Biochemist: The target is a DUF3887 domain-containing protein from Flavobacterium: MKKVLLLWFLLVGFNMAFAQNQMQKNAIENFTIQYNNNDFDKIYESFSPKMQSAYSKKYYFSFFATVKKSRGSLLSVQLVDYSEKAQKSRAQYTGHFEYGSAIIRITMNAQNQIIGIYIKKENLL

The starting nanobody, numbered sequentially along its chain, is: QVQLVESGGGLVQAGGSLRLSCAASGFAVESANTAWYRQAPGKEREWVAAISKYGGTTKYADSVKGRFTISRDNAKNTVYLQMNSLKPEDTAVYYCYVILTKIYWGQGTQVTVSA

Predicted starting complex, target first:
Amino acid sequence: MKKVLLLWFLLVGFNMAFAQNQMQKNAIENFTIQYNNNDFDKIYESFSPKMQSAYSKKYYFSFFATVKKSRGSLLSVQLVDYSEKAQKSRAQYTGHFEYGSAIIRITMNAQNQIIGIYIKKENLL
Amino acid sequence: QVQLVESGGGLVQAGGSLRLSCAASGFAVESANTAWYRQAPGKEREWVAAISKYGGTTKYADSVKGRFTISRDNAKNTVYLQMNSLKPEDTAVYYCYVILTKIYWGQGTQVTVSA
């Protein structure tokens, strides 16, 4: 029984995408709503203290406002990669915006805080 | 108060067509970003198509591009998914999805495409 469970765990890991955890599912849902509503203060509140201290609040707001101006609303996301390591999770999406696609990547700690967020204009399309 | 009701699913042969409807109440469909998602047995929900509020910009997953068309009828408060050249791989429960102050899902409509 124990050896079978271990083997199953290894086989599941080999058989493609790991199930995205609920924190990451909630994070992309919240980001989508907050980004579309220009609720950038709520996005900022989801950051870890270390991430908040890396740049000013005004810098983060300007970044999201610039993305919003150039790409419009985020209409949908499609998960393209997911991993967990050392109490951290990382989810990468194709984000389908009104005016083009972009890569969205969210890294989270075990405390339900965002510790990295990237929106890259250049993507594989 | 907000409700989404999908309809138009069914059994169809490969190569056939179906039109799905998402009848909305509690909000105007033109004021919301709307999408279709689908979920095959044993799989995660996957995005299919989206239409933006007001301007009506449409986007499609690569797997359905050229075969499916999302559209909106504001007078009927309804979003449509026209599905042409259906394949067995399109077999899934199809869900309507809307982004307002929160995200709402419909209850889904089954589409089954036989070989």

Structural biologist: Every structure and binding effect here is a prediction from modelled interfaces, not a measurement.

Biochemist: What does N33G in the binder's CDR1 do?

Structural biologist: The starting design has no reliable placement on the target, so Asn33 has no assignable partners. Predicted affinity falls. The glycine mutant is also unplaced, leaving no contacts to explain why.

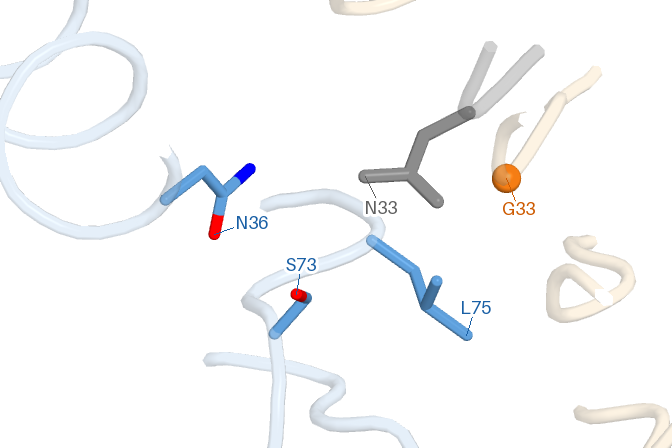
N33G near target Asn36, Ser73 and Leu75, with the old side chain gray, the new one orange and target residues blue. Only one of the repeated predictions is pictured each time, with dashes for its possible hydrogen bonds; only those that persist from model to model count as bonds in the text.

Biochemist: And S52R in CDR2?

Structural biologist: Ser52's contacts are likewise unknown. The substitution is predicted to be damaging, and the long, charged arginine brings no settled binding mode.

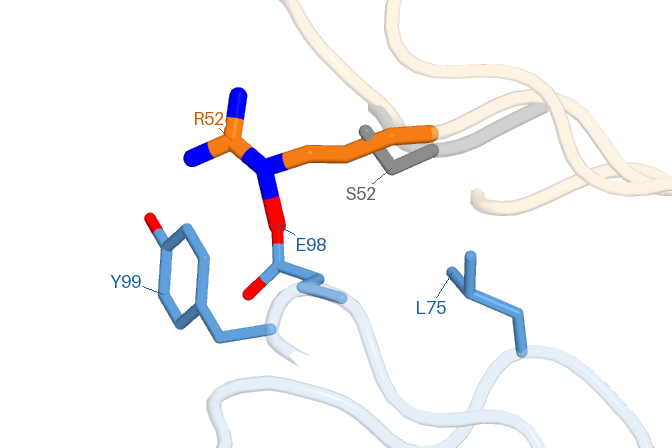
S52R with target Leu75, Glu98 and Tyr99.

Biochemist: What about S52H?

Structural biologist: Replacing that same unplaced serine lowers predicted affinity. With the imidazole ring, the docking remains uncertain.

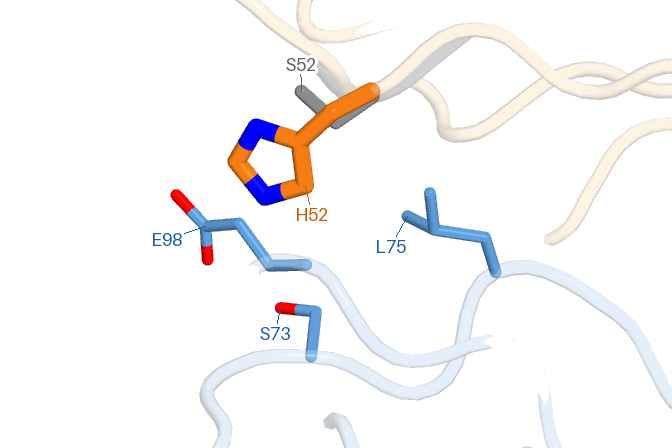
S52H with target Ser73, Leu75 and Glu98.

Biochemist: How does S52I fare?

Structural biologist: Again there are no known contacts to lose, yet predicted affinity falls, and the pose stays unresolved. Three chemically different, larger residues all trail serine, which may mean this position favors a small one.

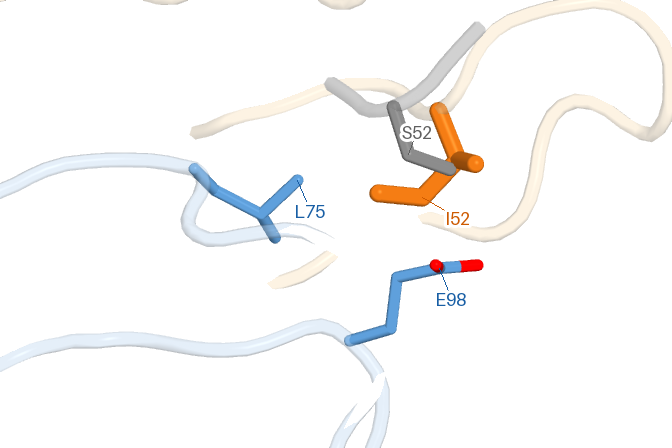
S52I with target Leu75 and Glu98.

Biochemist: What happens with K102R in CDR3?

Structural biologist: Lys102 has no defined partner in the starting design. Arginine is predicted to be tolerated, with essentially no change. It preserves the positive charge but does not settle the pose, so the starting design remains the incumbent.

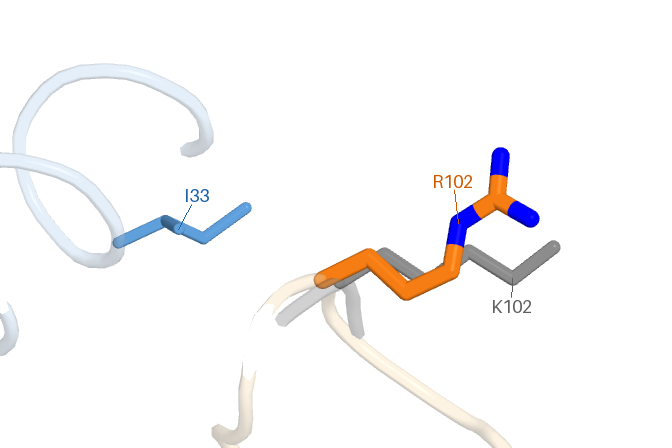
K102R with target Ile33.

Biochemist: And A50T in CDR2?

Structural biologist: Ala50 has no contacts we can trust. Predicted affinity rises sharply, and this mutant becomes the incumbent. The nanobody now adopts a defined pose, with Thr50 resting against target Leu75 and hydrogen-bonding to target Ser76. Threonine offers both a methyl and a hydroxyl, which probably suits these neighboring hydrophobic and polar strand residues.

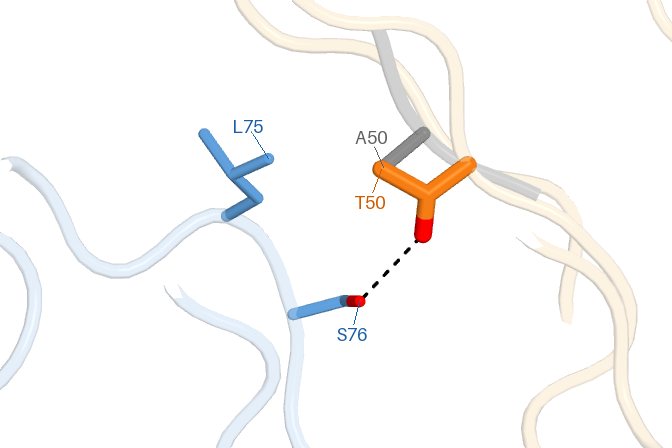
A50T with target Leu75 and Ser76.

Biochemist: On that background, what does K102I do?

Structural biologist: Lys102 only grazes Ile33 on the target's helix. The substitution is predicted to be severely damaging, and the pose becomes unreliable. So faint a contact hardly explains this; the position may need a flexible, charged side chain.

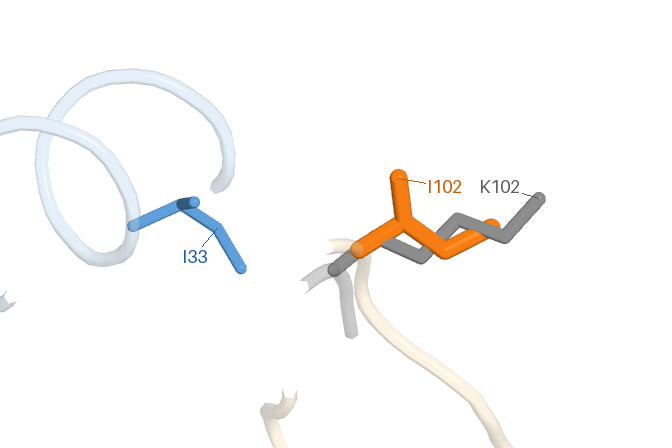
K102I superimposed on the incumbent's pose, with target Ile33.

Biochemist: What about T101R, next door in CDR3?

Structural biologist: Thr101 brushes target Ile33 and Asn37. Predicted affinity falls. Arginine makes the same marginal contacts, so they offer no explanation.

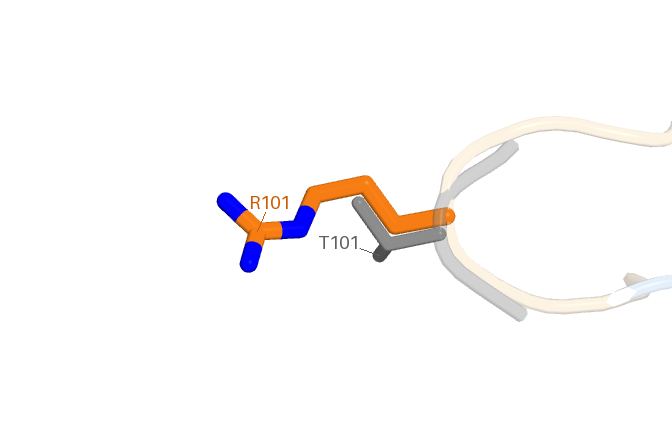
T101R, with no target residue close enough to be drawn.

Biochemist: And T101K?

Structural biologist: Replacing that lightly engaged threonine with lysine is predicted to be damaging. Lysine still skims target Ile33 and Asn37, while binder Ile103 loses its packing against target Thr32. A long, positive side chain here seems to add nothing and may disturb the loop.

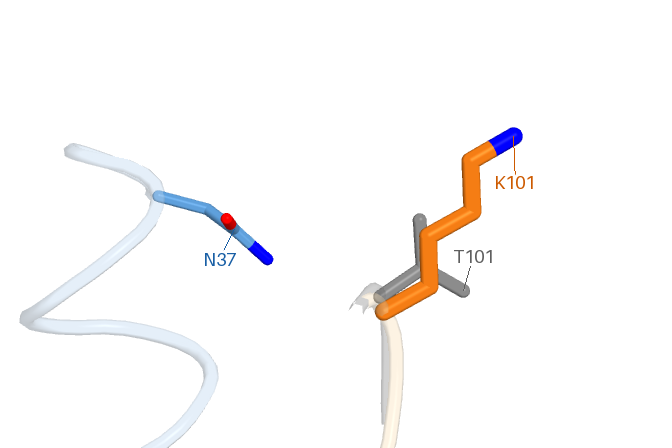
T101K with target Asn37.

Biochemist: How does T50W fare?

Structural biologist: The incumbent's Thr50 contacts target Leu75 and hydrogen-bonds to Ser76. Predicted affinity falls steeply, and the mutant cannot be placed reliably. Tryptophan removes the hydroxyl and is probably too bulky to fit against the strand.

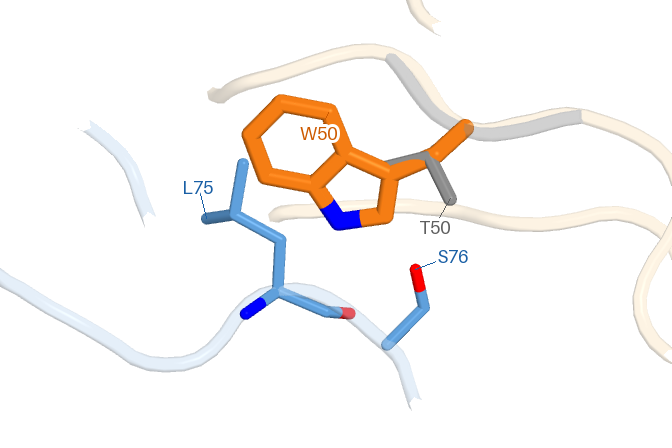
T50W superimposed on the incumbent's pose, with target Leu75 and Ser76.

Biochemist: What comes of S52D?

Structural biologist: Ser52 now lies at the fringe of target Leu75. Aspartate is predicted to be highly damaging, and the defined pose disappears. A carboxylate beside leucine may be costly to shield from water. Taken with the earlier substitutions, this suggests a preference for something small and neutral.

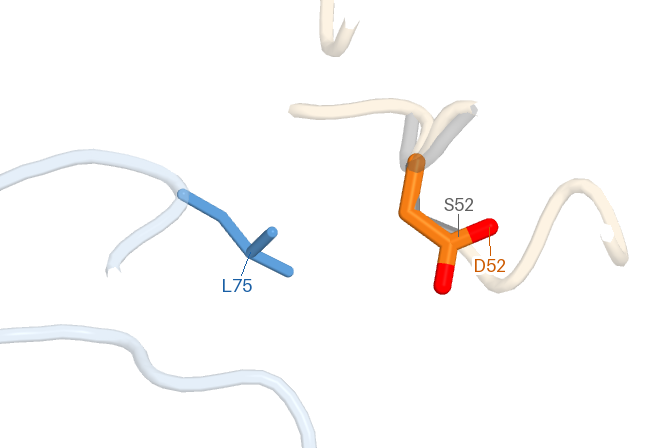
S52D superimposed on the incumbent's pose, with target Leu75.

Biochemist: What about T34S in CDR1?

Structural biologist: Thr34 makes no consistent contact with the target. The substitution is predicted to be advantageous and joins A50T in the incumbent. Serine has no lasting contact either, so any benefit is presumably indirect, perhaps through the loop's shape.

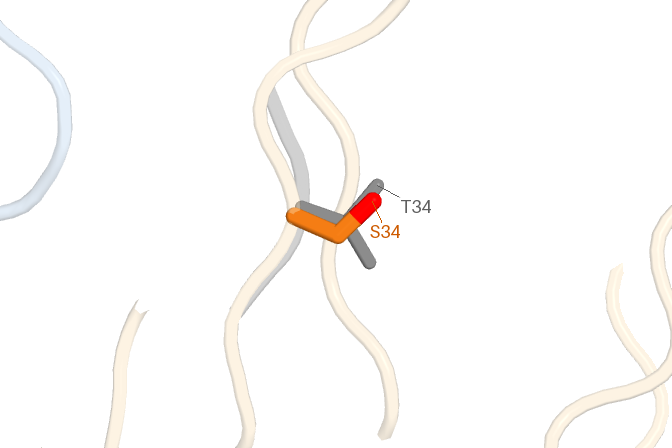
T34S, with no target residue close enough to be drawn.

Biochemist: And K102W?

Structural biologist: Lys102 still makes only glancing contact with target Ile33. Predicted affinity drops substantially. Tryptophan does pack against Ile33, but the binder's framework Glu44 loses contact with target Leu79. The ring may shift the whole nanobody, and like isoleucine it removes the charge. Extra local packing need not improve an interface.

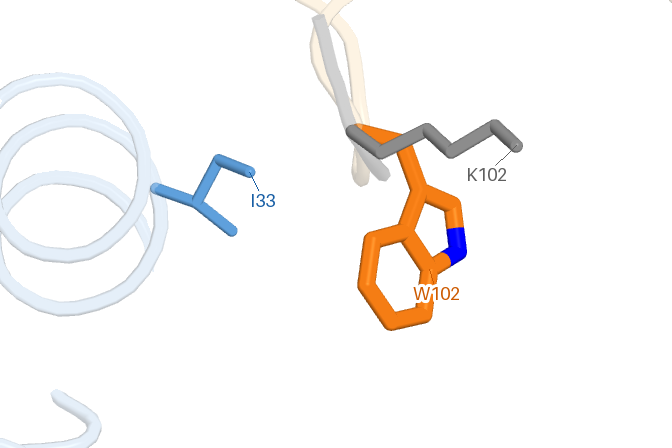
K102W with target Ile33.

Biochemist: What does I99K in CDR3 do?

Structural biologist: Ile99 leans against target Leu75. Lysine is predicted to be strongly damaging, leaving no dependable pose. It probably pushes a charge into a sheltered site that has nothing to balance it.

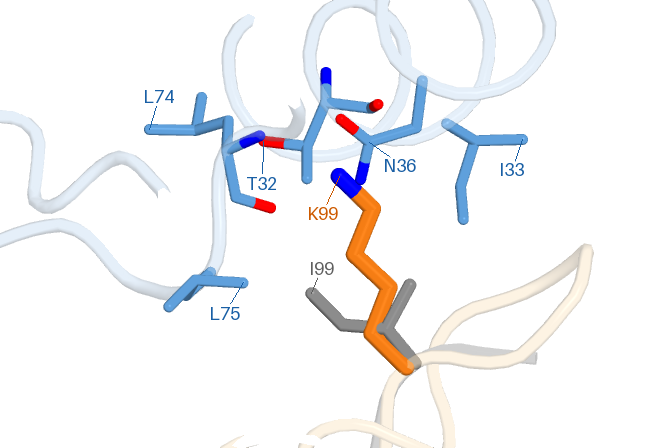
I99K superimposed on the incumbent's pose, with target Thr32, Ile33, Asn36, Leu74 and Leu75.

Biochemist: How about I103L, also in CDR3?

Structural biologist: Ile103 lies across Glu29, Thr32 and Ile33 of the target's helix. Predicted affinity falls by a wide margin. Leucine keeps Glu29 and Ile33 but misses Thr32, and binder Trp105 loses its hydrogen bond to Glu29. The two side chains are isomers, so isoleucine's branching near the backbone probably matters for seating this stretch.

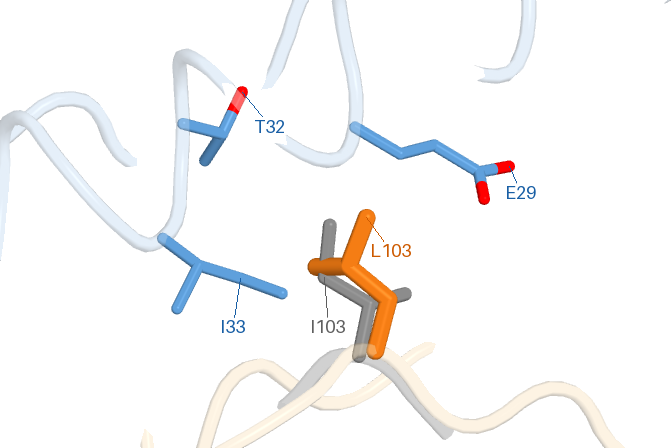
I103L with target Glu29, Thr32 and Ile33.

Biochemist: And I99Q?

Structural biologist: This replaces the isoleucine resting on target Leu75. It is predicted to be highly advantageous, and the incumbent now carries it alongside T34S and A50T. Gln99 packs against target Ile33 and hydrogen-bonds to Asn36 and the backbone of Leu74 and Leu75. Its neutral amide can both donate and accept hydrogen bonds, which probably lets it bridge helix and strand as neither isoleucine nor lysine can.

Elsewhere, binder Ser52 settles against target Leu75 and binder Lys59 gains a hydrogen bond to the backbone of target Phe97. Binder Ile103 lets go of target Thr32, so that contact appears dispensable.

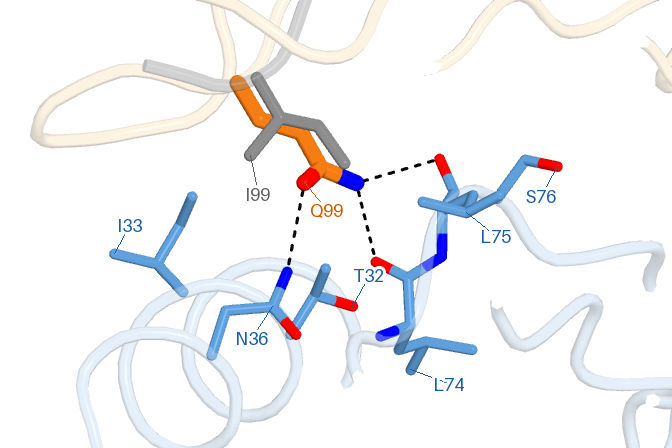
I99Q with target Thr32, Ile33, Asn36, Leu74, Leu75 and Ser76.

Biochemist: What happens with Q99F?

Structural biologist: Gln99 holds that hydrogen-bond network and touches target Ile33. With phenylalanine, predicted affinity falls sharply. The ring packs against target Ile33 and Asn36 but forms none of those bonds. Binder Arg45 gains a salt bridge with target Glu29, the backbone of binder Thr101 hydrogen-bonds to target Asn37, and binder Lys102 presses on target Ile33. Apparently these gains cannot replace the amide's network.

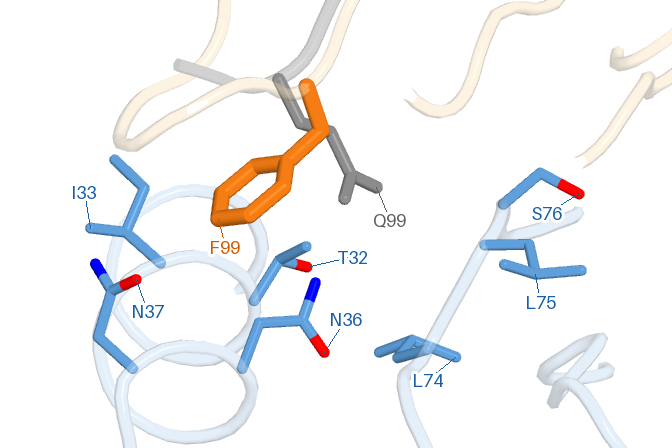
Q99F with target Thr32, Ile33, Asn36, Asn37, Leu74, Leu75 and Ser76.

Biochemist: What about Y97D, at the base of CDR3?

Structural biologist: Tyr97 lightly touches target Thr32, Leu75 and Ser76. The substitution is predicted to be very damaging. Aspartate keeps no regular contact, and the hydrogen bonds from binder Lys59 to target Phe97 and from binder Trp105 to target Glu29 both vanish. The tyrosine ring may support the surrounding interface more than its own contacts suggest.

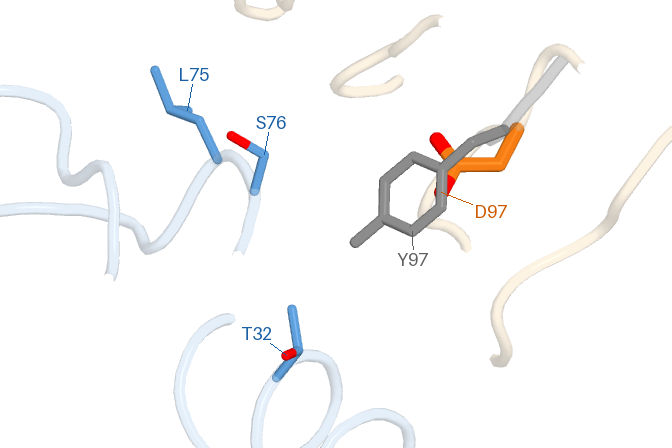
Y97D with target Thr32, Leu75 and Ser76.

Biochemist: And K102R on the present incumbent?

Structural biologist: Lys102 just reaches target Ile33. Predicted affinity is about unchanged, so the incumbent stands. Arginine grazes the same residue, consistent with a position that favors a long, positive side chain over a hydrophobic one.

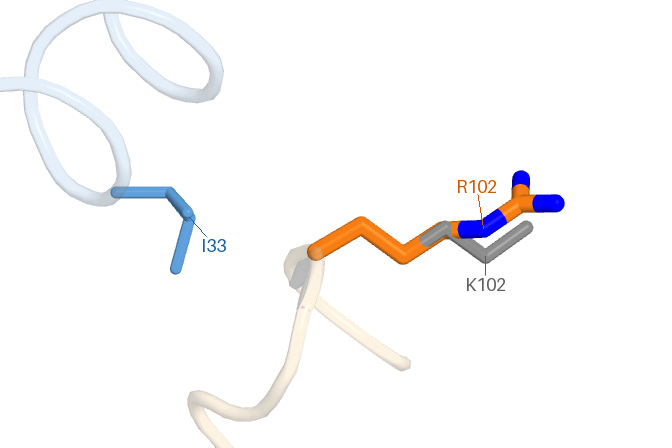
K102R with target Ile33.

Biochemist: Which design is best overall?

Structural biologist: It is T34S+A50T+I99Q, with a confidently modelled interface and predicted affinity far above the starting design's: QVQLVESGGGLVQAGGSLRLSCAASGFAVESANSAWYRQAPGKEREWVATISKYGGTTKYADSVKGRFTISRDNAKNTVYLQMNSLKPEDTAVYYCYVQLTKIYWGQGTQVTVSA

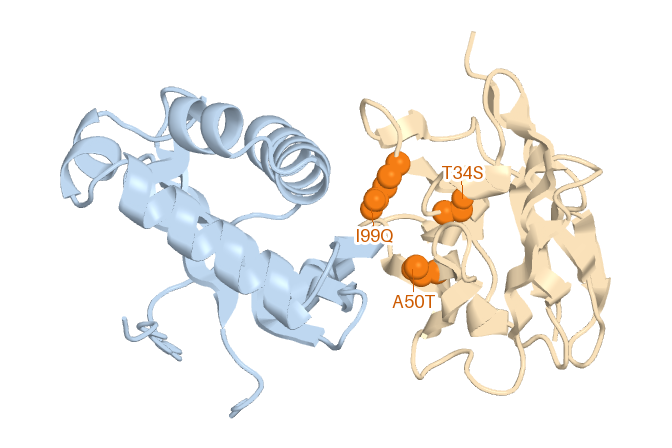
The whole final complex, with the target pale blue, the binder pale orange and the side chains that differ from the start as orange spheres.

Biochemist: What does this target want from a binder?

Structural biologist: The predictions favor covering the target's strand from Leu74 to Leu79 together with its helix from Glu29 to Asn36. At binder position 50 they favor a compact residue with a methyl and a hydroxyl, matching target Leu75 and Ser76. At 99 they favor a neutral amide that reaches target Asn36 and the strand's backbone. Binder Asn33 and a small, neutral Ser52 complete the packing around target Leu75, while Ile103 fits the helix.

The framework shares the modelled interface, though these positions are not varied here. Binder Tyr37 hydrogen-bonds to the backbone of target Val77, Trp47 engages target Ser76, Gln78 and His96, and Glu44 meets target Ala19, Gln20 and Leu79. Binder Trp105 hydrogen-bonds to target Glu29, as CDR2's Lys59 does to the backbone of target Phe97.

In the binder, the predictions also favor serine at 34, tyrosine at 97, threonine at 101, and lysine or arginine at 102. They disfavor glycine at 33, bulk at 50 or 52, aspartate at 52 or 97, lysine or an aromatic ring at 99, positive charge at 101, hydrophobic residues at 102, and even leucine at 103.